# Nanobody mutations against a Mesorhizobium DUF982 protein

The target was a DUF982 domain-containing protein from an unclassified Mesorhizobium.

Target sequence, possibly one domain of the protein: MHDRTFSTPVALTVGAGYKRTIASFSEMHEFLTEFPPSRRRLSYGAAVKACEAARAGEISAEAARDALITFAVTAGILWPAAQPAVSVKPVVRGLGGYAA

Starting nanobody, numbered sequentially along the chain: QVKLEESGGGLVQAGGSLRLSCAASERLSSSYLAAWFRQAPGAEREFVAVISGSNGSTYYADSVKGRFTISRDNAKVTVYLQMNNLKREDTAVYFCAVYNLRAYTSAGIPIAYWGQGTQVTVSS

Predicted complex (target, then binder):
Amino acid sequence: MHDRTFSTPVALTVGAGYKRTIASFSEMHEFLTEFPPSRRRLSYGAAVKACEAARAGEISAEAARDALITFAVTAGILWPAAQPAVSVKPVVRGLGGYAA
Amino acid sequence: QVKLEESGGGLVQAGGSLRLSCAASERLSSSYLAAWFRQAPGAEREFVAVISGSNGSTYYADSVKGRFTISRDNAKVTVYLQMNNLKREDTAVYFCAVYNLRAYTSAGIPIAYWGQGTQVTVSS
Repeated sequence: MHDRTFSTPVALTVGAGYKRTIASFSEMHEFLTEFPPSRRRLSYGAAVKACEAARAGEISAEAARDALITFAVTAGILWPAAQPAVSVKPVVRGLGGYAA
Repeated sequence: QVKLEESGGGLVQAGGSLRLSCAASERLSSSYLAAWFRQAPGAEREFVAVISGSNGSTYYADSVKGRFTISRDNAKVTVYLQMNNLKREDTAVYFCAVYNLRAYTSAGIPIAYWGQGTQVTVSS
């Protein structure tokens, strides 16, 4: 059975700030399995279930990708690990939309 | 593109309640993820709550679970954060964020939009 891929990869922050790109169900599964047990909170369980469902053909690749992004947001691991400055608009502005 | 305007912050006594609003300049379709973050003085921004545009699933930080509720209006233009039983440790600037799950920058960064922040101060 061929590993299915996302149409757009998801970039995550891992370890000491390294970029990790998840582009397939297999990579998503591997990432979730490697994720530290002490941080498996919030939407982690939903991401695991979505990955399993997608590999079984029960939901779309886009739905699994959405669950991965939701987990990444709740865990604060989207690449890059950006946050709004107190006095400055977030990186979204001018994205074009990003403000640096 | 999407502009977000937060309101509802202010000074409140411990045990009190506040309702934050985040008004978007356009309808937030099912491809959007809406979230609240907060940042206390001298601290890093932390996740508070999220609601999925596709199925309405919600998730909360452990520190606010059972006290805070994220929701949105039927028109999917306004996102709310109902904050009950407020504590001094809830004092922070609260930020609304919206992520477009179908769009990335050339660097692979998800497109996200942020509000300006609204101050919540909980006095004892």

All structures and binding effects described here were computed, and however plausible they seem, none was measured.

## CDR2 and CDR3 against the target helix

Trial 1, L101R + I111L, was predicted to bind more weakly than its parent, the starting design. In the binder's CDR3, Leu101 lay against the target's helical Asp66 and Ile69 and made a backbone hydrogen bond to Arg65. Arginine preserved these contacts in a shifted pose, while binder residue 111 had no lasting contact in either form, so the contacts left the decline unexplained.

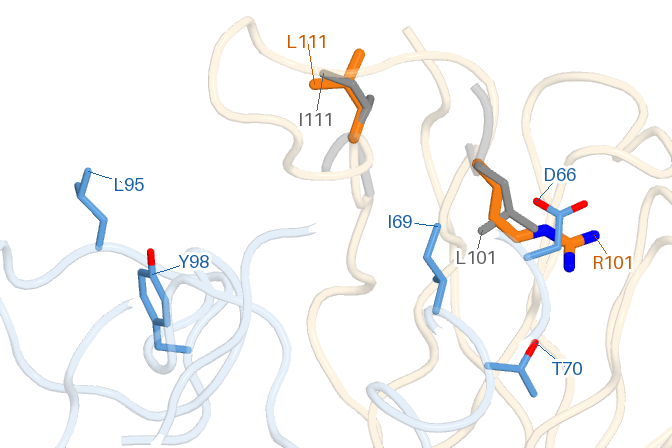
L101R + I111L near target Asp66, Ile69 and Thr70, with old side chains in gray, new ones in orange and target residues in blue. Only one of the repeated predictions is pictured each time, with dashes for its possible hydrogen bonds; the text goes by what most predictions agree on, which may be fewer bonds.

Trial 2, V50H + I111M, was predicted to impair binding severely. Val50, in the binder's CDR2, had only grazed target Thr70 and Thr74, and the variant could not be placed reliably. A larger, polar ring may have been hard to fit so close to the helix.

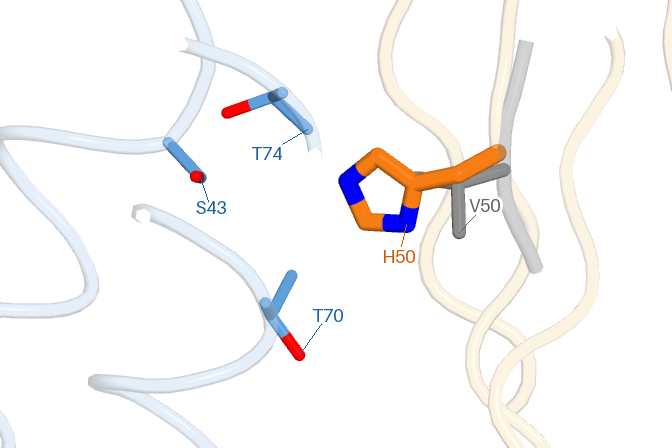
V50H with target Ser43, Thr70 and Thr74.

With Y99E + L101N in trial 3, the modelled interface deteriorated. The binder's Tyr99 had covered target Val73 and Leu78, a nonpolar patch that would compensate a carboxylate poorly for lost water. Asparagine also offered target Ile69 less hydrocarbon than leucine had. No dependable pose emerged to test either explanation.

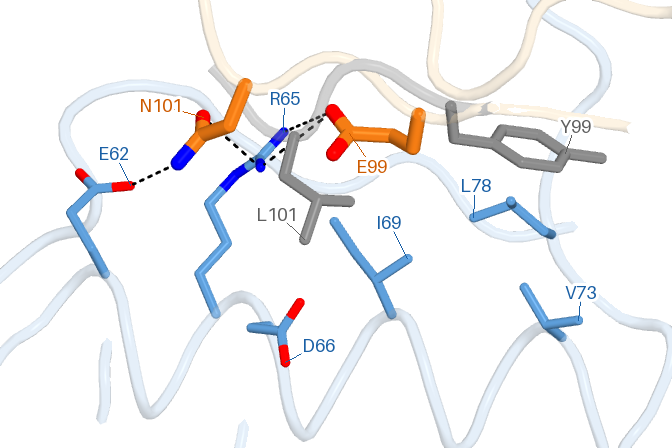
Y99E + L101N among target Arg65, Asp66, Ile69, Val73 and Leu78.

Trial 4, V50H + L101Q, was far less likely to bind, by the model, and again lacked a convincing pose. Both large declines so far shared His50, which cast suspicion on it, although glutamine also put a polar group beside target Ile69. The starting design remained the parent.

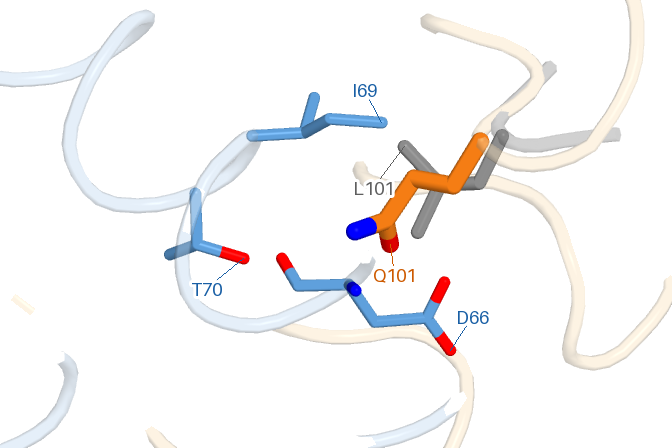
L101Q, overlaid on the parent's pose, with target Asp66, Ile69 and Thr70.

## CDR3 and the target strand

In trial 5, I111K + A112E left predicted binding essentially unchanged. Neither binder position held a persistent contact before or after, which probably explains why charges were tolerated. The binder's Pro110 moved from target Leu78 to Ile69, trading one nonpolar partner for another, and the parent was retained.

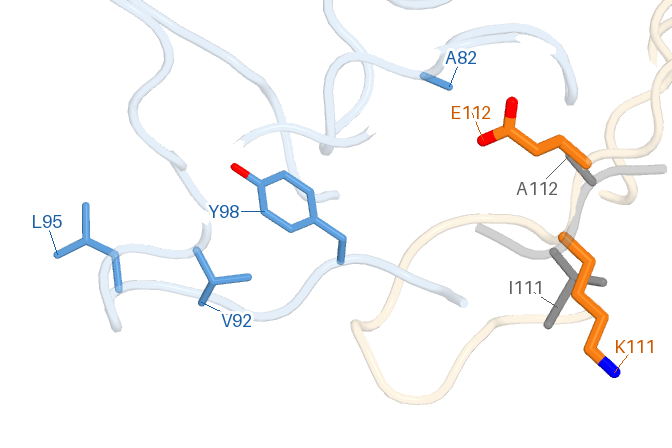
I111K + A112E with target Ala82, Val92, Leu95 and Tyr98.

Trial 6, Y104A + G108N, was predicted to bind more tightly. The binder's Tyr104 had rested on target Thr8, Arg65 and Ile69 and hydrogen-bonded to Arg65, whereas alanine only brushed Thr8. Binder Gly108 had scarcely reached target Ala11, but Asn108 sat against Pro9 and formed a backbone-to-backbone hydrogen bond with Ala11, on a strand. Removing the ring may have let the loop settle against that strand, though neither mutation was tested alone. This variant became the parent.

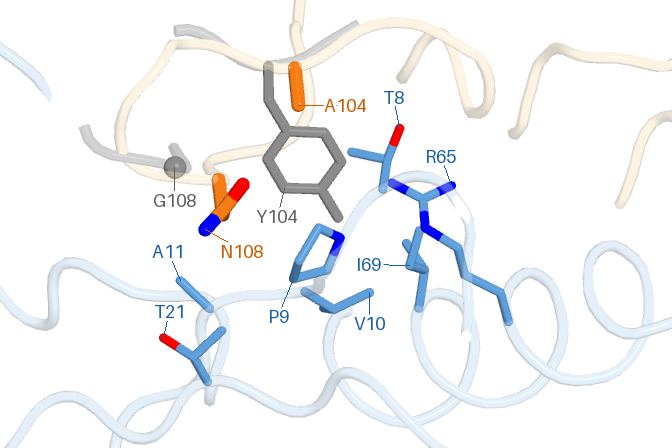
Y104A + G108N with target Thr8, Pro9, Ala11, Arg65 and Ile69.

## The helical face and neighboring loops

The modelled interface deteriorated sharply in trial 7, A35M + S54G, and no reliable pose was found. Ala35, in the binder's CDR1, had just touched target Val73, while CDR2 Ser54 had no regular partner. Methionine may have crowded the helix, or glycine may have loosened CDR2.

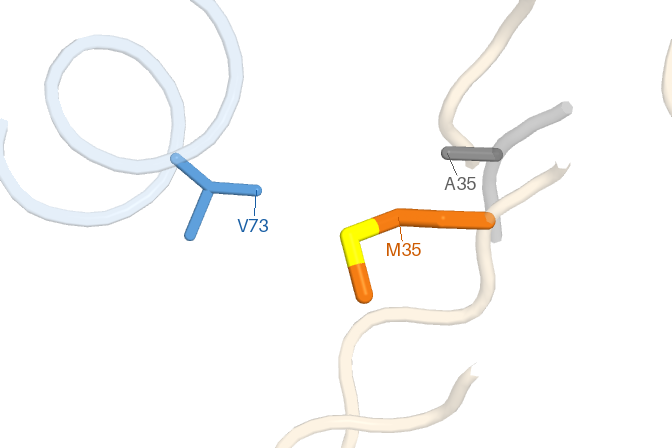
A35M beside target Val73.

Trial 8, L33R + L101T, was predicted to bind much more weakly. The binder's CDR1 Leu33 had lain across target Thr70 and Val73, and Leu101 against Asp66 and Ile69. Replacing both with charged or polar residues plausibly spoiled the nonpolar fit along the helix, but the variant's placement was too uncertain to show this.

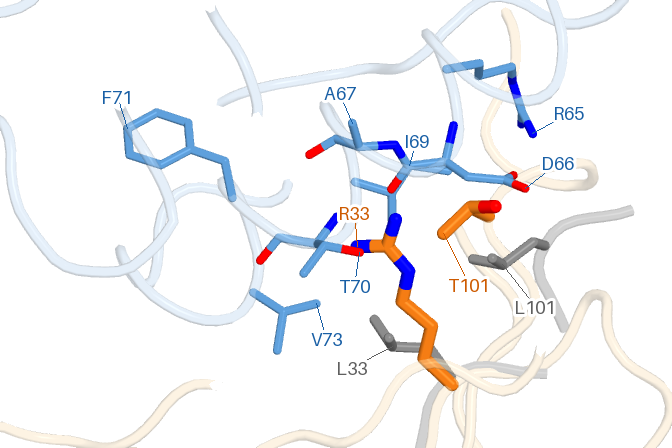
L33R + L101T, overlaid on the parent's pose, with target Asp66, Ile69, Thr70 and Val73.

Y99F + L101R, in trial 9, was predicted to impair binding. The binder's Phe99 kept tyrosine's contacts with target Val73 and Leu78 and added Ile69. Arg101, however, lost leucine's hold on the helix and only skimmed target Glu62. Binder Arg102 also lost its salt bridge to Asp66, and binder Ala107 its backbone hydrogen bond to Lys19. New CDR2 contacts apparently did not compensate.

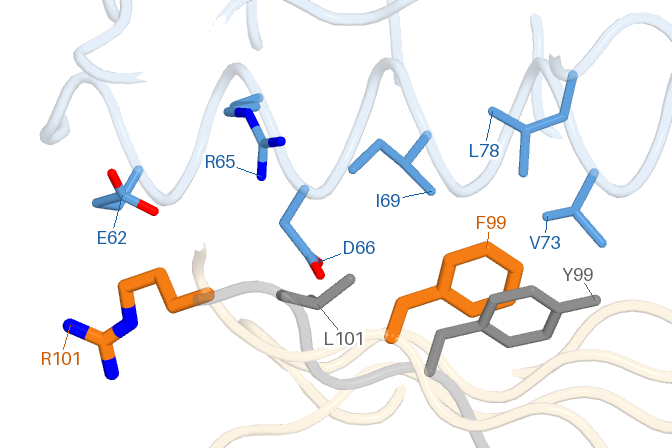
Y99F + L101R with target Glu62, Asp66, Ile69, Val73 and Leu78.

Trial 10, P110R + A112D, made binding less likely, by the model. The binder's Pro110 had leaned on target Leu78, but neither new residue found a steady partner. As the binder moved, Ala107 let go of target Lys19, and Asn108 of Pro9 and Ala11. Proline's rigid ring may have helped hold this stretch of CDR3 against the strands.

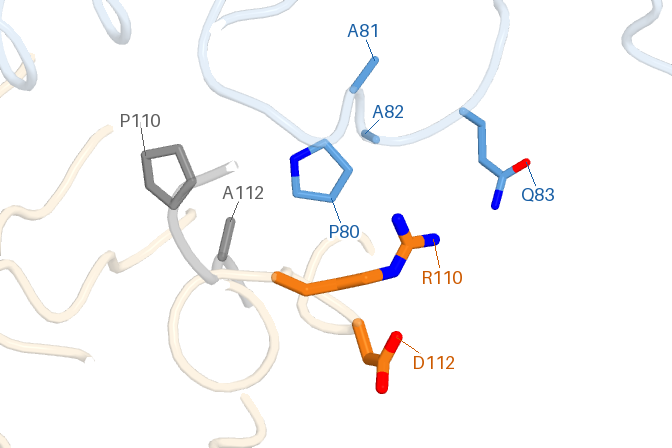
P110R + A112D near target Pro80, Ala81, Ala82 and Gln83, with the parent overlaid on the new pose.

In trial 11, L33P + Y59F, predicted binding weakened greatly. Proline at binder position 33 gave up leucine's packing against target Thr70 and Val73 and made only glancing contact with the helix. In CDR2, Phe59 kept tyrosine's contacts with target Ser43 and Thr70 but exchanged Leu42 for Ala46. Binder Leu101 and Arg102 both disengaged from Asp66, suggesting that the disturbance spread along the helix despite new contacts from Val50 and Gly53.

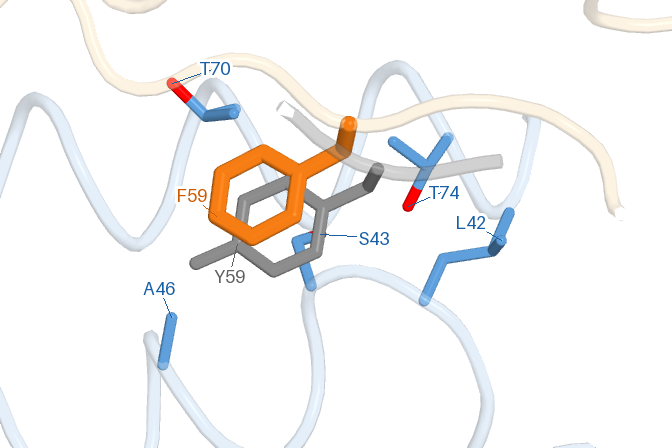
Y59F with target Leu42, Ser43, Ala46, Thr70 and Thr74.

Trial 12, L101W + I109Y, was predicted to bind more weakly. The binder's Trp101 retained leucine's contacts and also reached target Glu62. Binder Ile109 had nestled against target Trp79 and Pro80, whereas tyrosine lay against Ala11 and Lys19, and Ala107 lost its hydrogen bond to Lys19. The ring at 109 may have been too large for the site by Trp79.

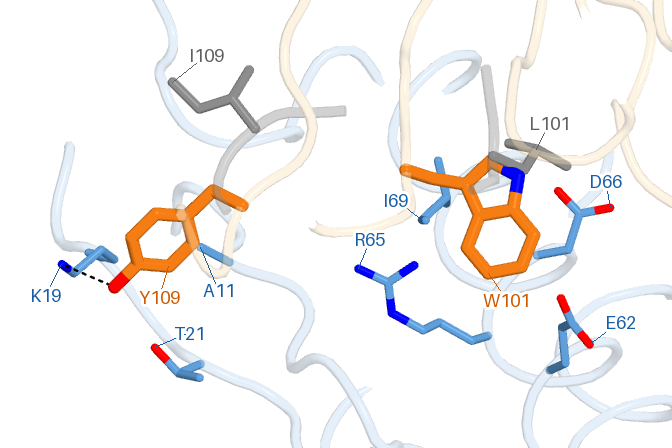
L101W + I109Y with target Ala11, Lys19, Glu62, Asp66 and Ile69.

The modelled interface also deteriorated with L101Y + A104Y in trial 13. The binder's Tyr101 kept leucine's contacts and added a hydrogen bond to target Thr70, while the restored Tyr104 regained Thr8 and Arg65. These gains did not explain the result, although it was consistent with a small residue being preferable at 104.

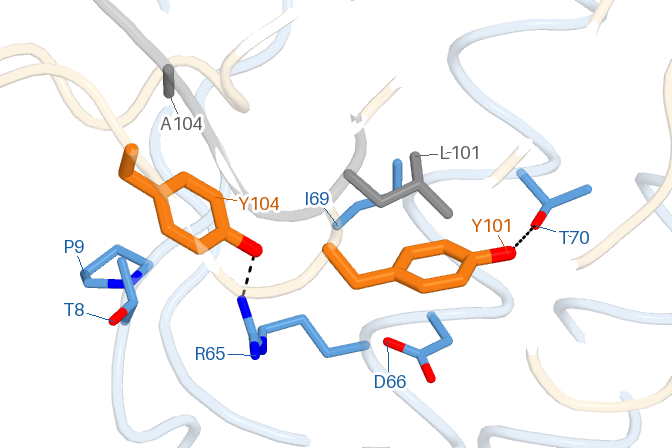
L101Y + A104Y with target Thr8, Arg65, Asp66, Ile69 and Thr70.

Trial 14, L33K + Y59W, was predicted to impair binding heavily, and gave no trustworthy pose. Lysine put a charge where the binder's Leu33 had met target Thr70 and Val73, and tryptophan added bulk where Tyr59 had met Leu42, Ser43 and Thr70. Either could have been responsible. The trial 6 design remained the parent.

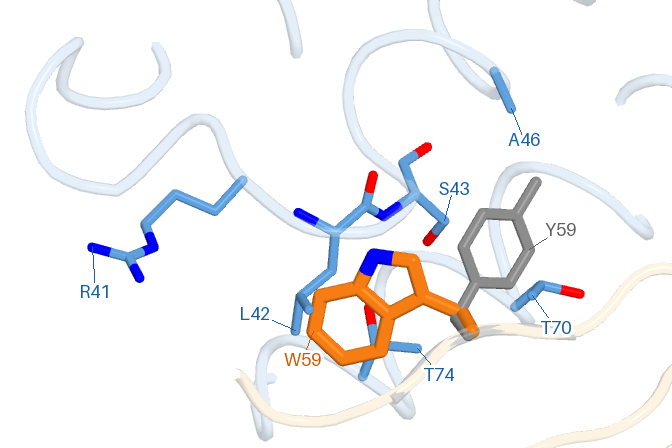
Y59W, overlaid on the parent's pose, with target Leu42, Ser43, Ala46 and Thr70.

## The edges of the binding site

With I109V + A112S in trial 15, the modelled interface improved. The binder's Val109 stayed against target Trp79 but gave up isoleucine's contact with Pro80. Binder Ala112 had only brushed target Ala100, and serine had no consistent partner. The contacts offered no clear reason for the gain, though a shorter branched side chain may have seated the loop more comfortably. Both mutations were carried into the new parent.

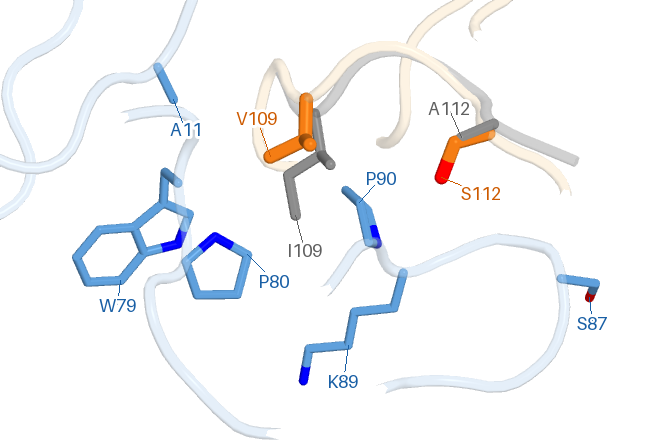
I109V + A112S with target Ala11, Trp79, Pro80 and Lys89.

Trial 16, Y59H + N108D, was less likely to bind, by the model. Of the binder Tyr59's partners, histidine kept target Ser43 but lost Leu42 and Thr70. Binder Asp108 preserved asparagine's contact with Pro9 and backbone bond to Ala11. The smaller, more polar ring at 59 was therefore the more visible suspect, though the new charge could also have mattered.

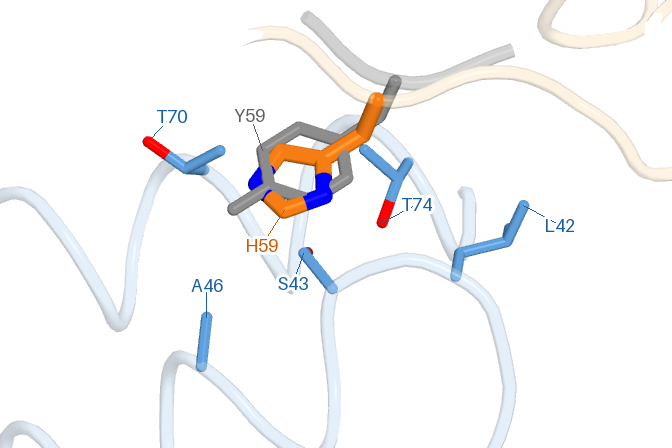
Y59H with target Leu42, Ser43, Ala46 and Thr70.

R102L + A104D, in trial 17, was predicted to bind far more weakly. The binder's Arg102 had formed salt bridges with target Glu62 and Asp66, despite the nearby positive Arg65, and leucine found no partner there. Binder Asp104 gained a salt bridge to Arg65 and firmer contact with Thr8, but Ala107 lost target Lys19 and framework Arg45 lost target Pro84. The new ion pair seemed a poor substitute for arginine's grip on the acidic patch.

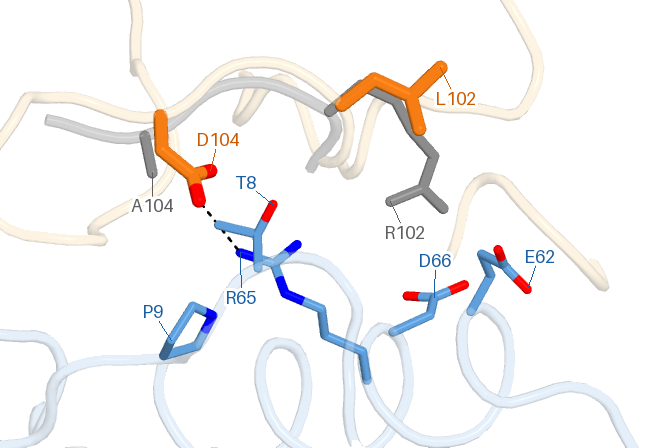
R102L + A104D with target Thr8, Glu62, Arg65 and Asp66.

Trial 18, N108G + V109G, was predicted to impair binding. The binder's Asn108 had engaged target Pro9 and Ala11, and Val109 had engaged Trp79. The glycines touched these residues only lightly, and the backbone bond to Ala11 disappeared. Lost packing and a more flexible loop probably both contributed.

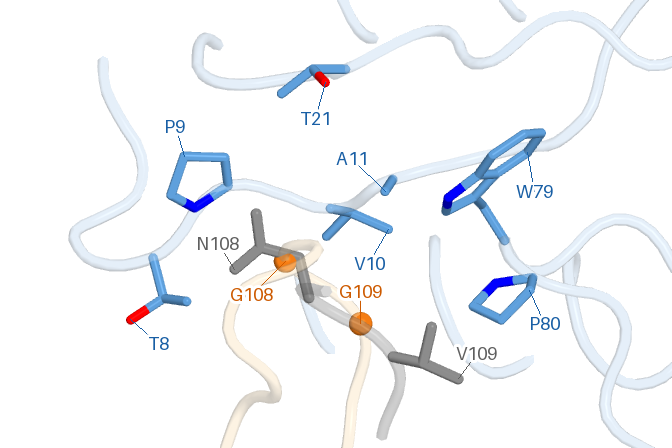
N108G + V109G with target Pro9, Val10, Ala11 and Trp79.

## What the target favors

The best design came from trial 15 and carried Y104A + G108N + I109V + A112S. It was predicted to bind much more tightly than the starting nanobody, with moderate confidence in its modelled interface.

Final sequence: QVKLEESGGGLVQAGGSLRLSCAASERLSSSYLAAWFRQAPGAEREFVAVISGSNGSTYYADSVKGRFTISRDNAKVTVYLQMNNLKREDTAVYFCAVYNLRAATSANVPISYWGQGTQVTVSS

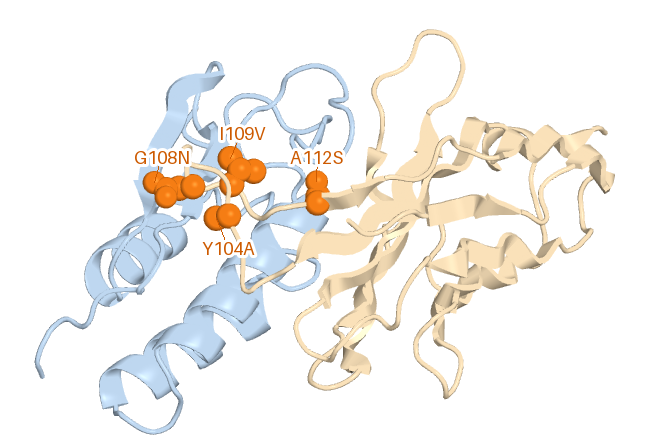
The final complex, with the target in pale blue, the binder in pale orange and side chains that differ from the start as orange spheres.

Because mutations came in pairs, preferences at single positions remained inferences. Along the target helix bearing Ile69, Thr70 and Val73, the predictions favored leucine at binder positions 33 and 101, with an aromatic ring at 99 over Val73 and Leu78. They favored Tyr59 against target Leu42, Ser43 and Thr70, and the positive Arg102 facing Glu62 and Asp66. The binder's framework also contributed, with Phe47 against Leu42 and Thr74, Arg45 against Pro84 and Asp62 paired with Arg41, but these positions were never varied.

Farther along CDR3, the predictions favored a small residue at 104, with Ala107 and Asn108 making backbone hydrogen bonds to target Lys19 and Ala11. A compact branched side chain at 109 suited Trp79, and Pro110 suited Ile69 and Leu78. Binder positions 111 and 112 made little contact and could tolerate charge.

The predictions argued against added bulk at binder positions 35 and 50, charge or proline at 33, loss of the charge at 102, and glycines at 108 and 109. Extra contacts from larger side chains did not ensure better predicted binding, and the model favored a compact CDR3 that met the target's strands while keeping its hold on the helix.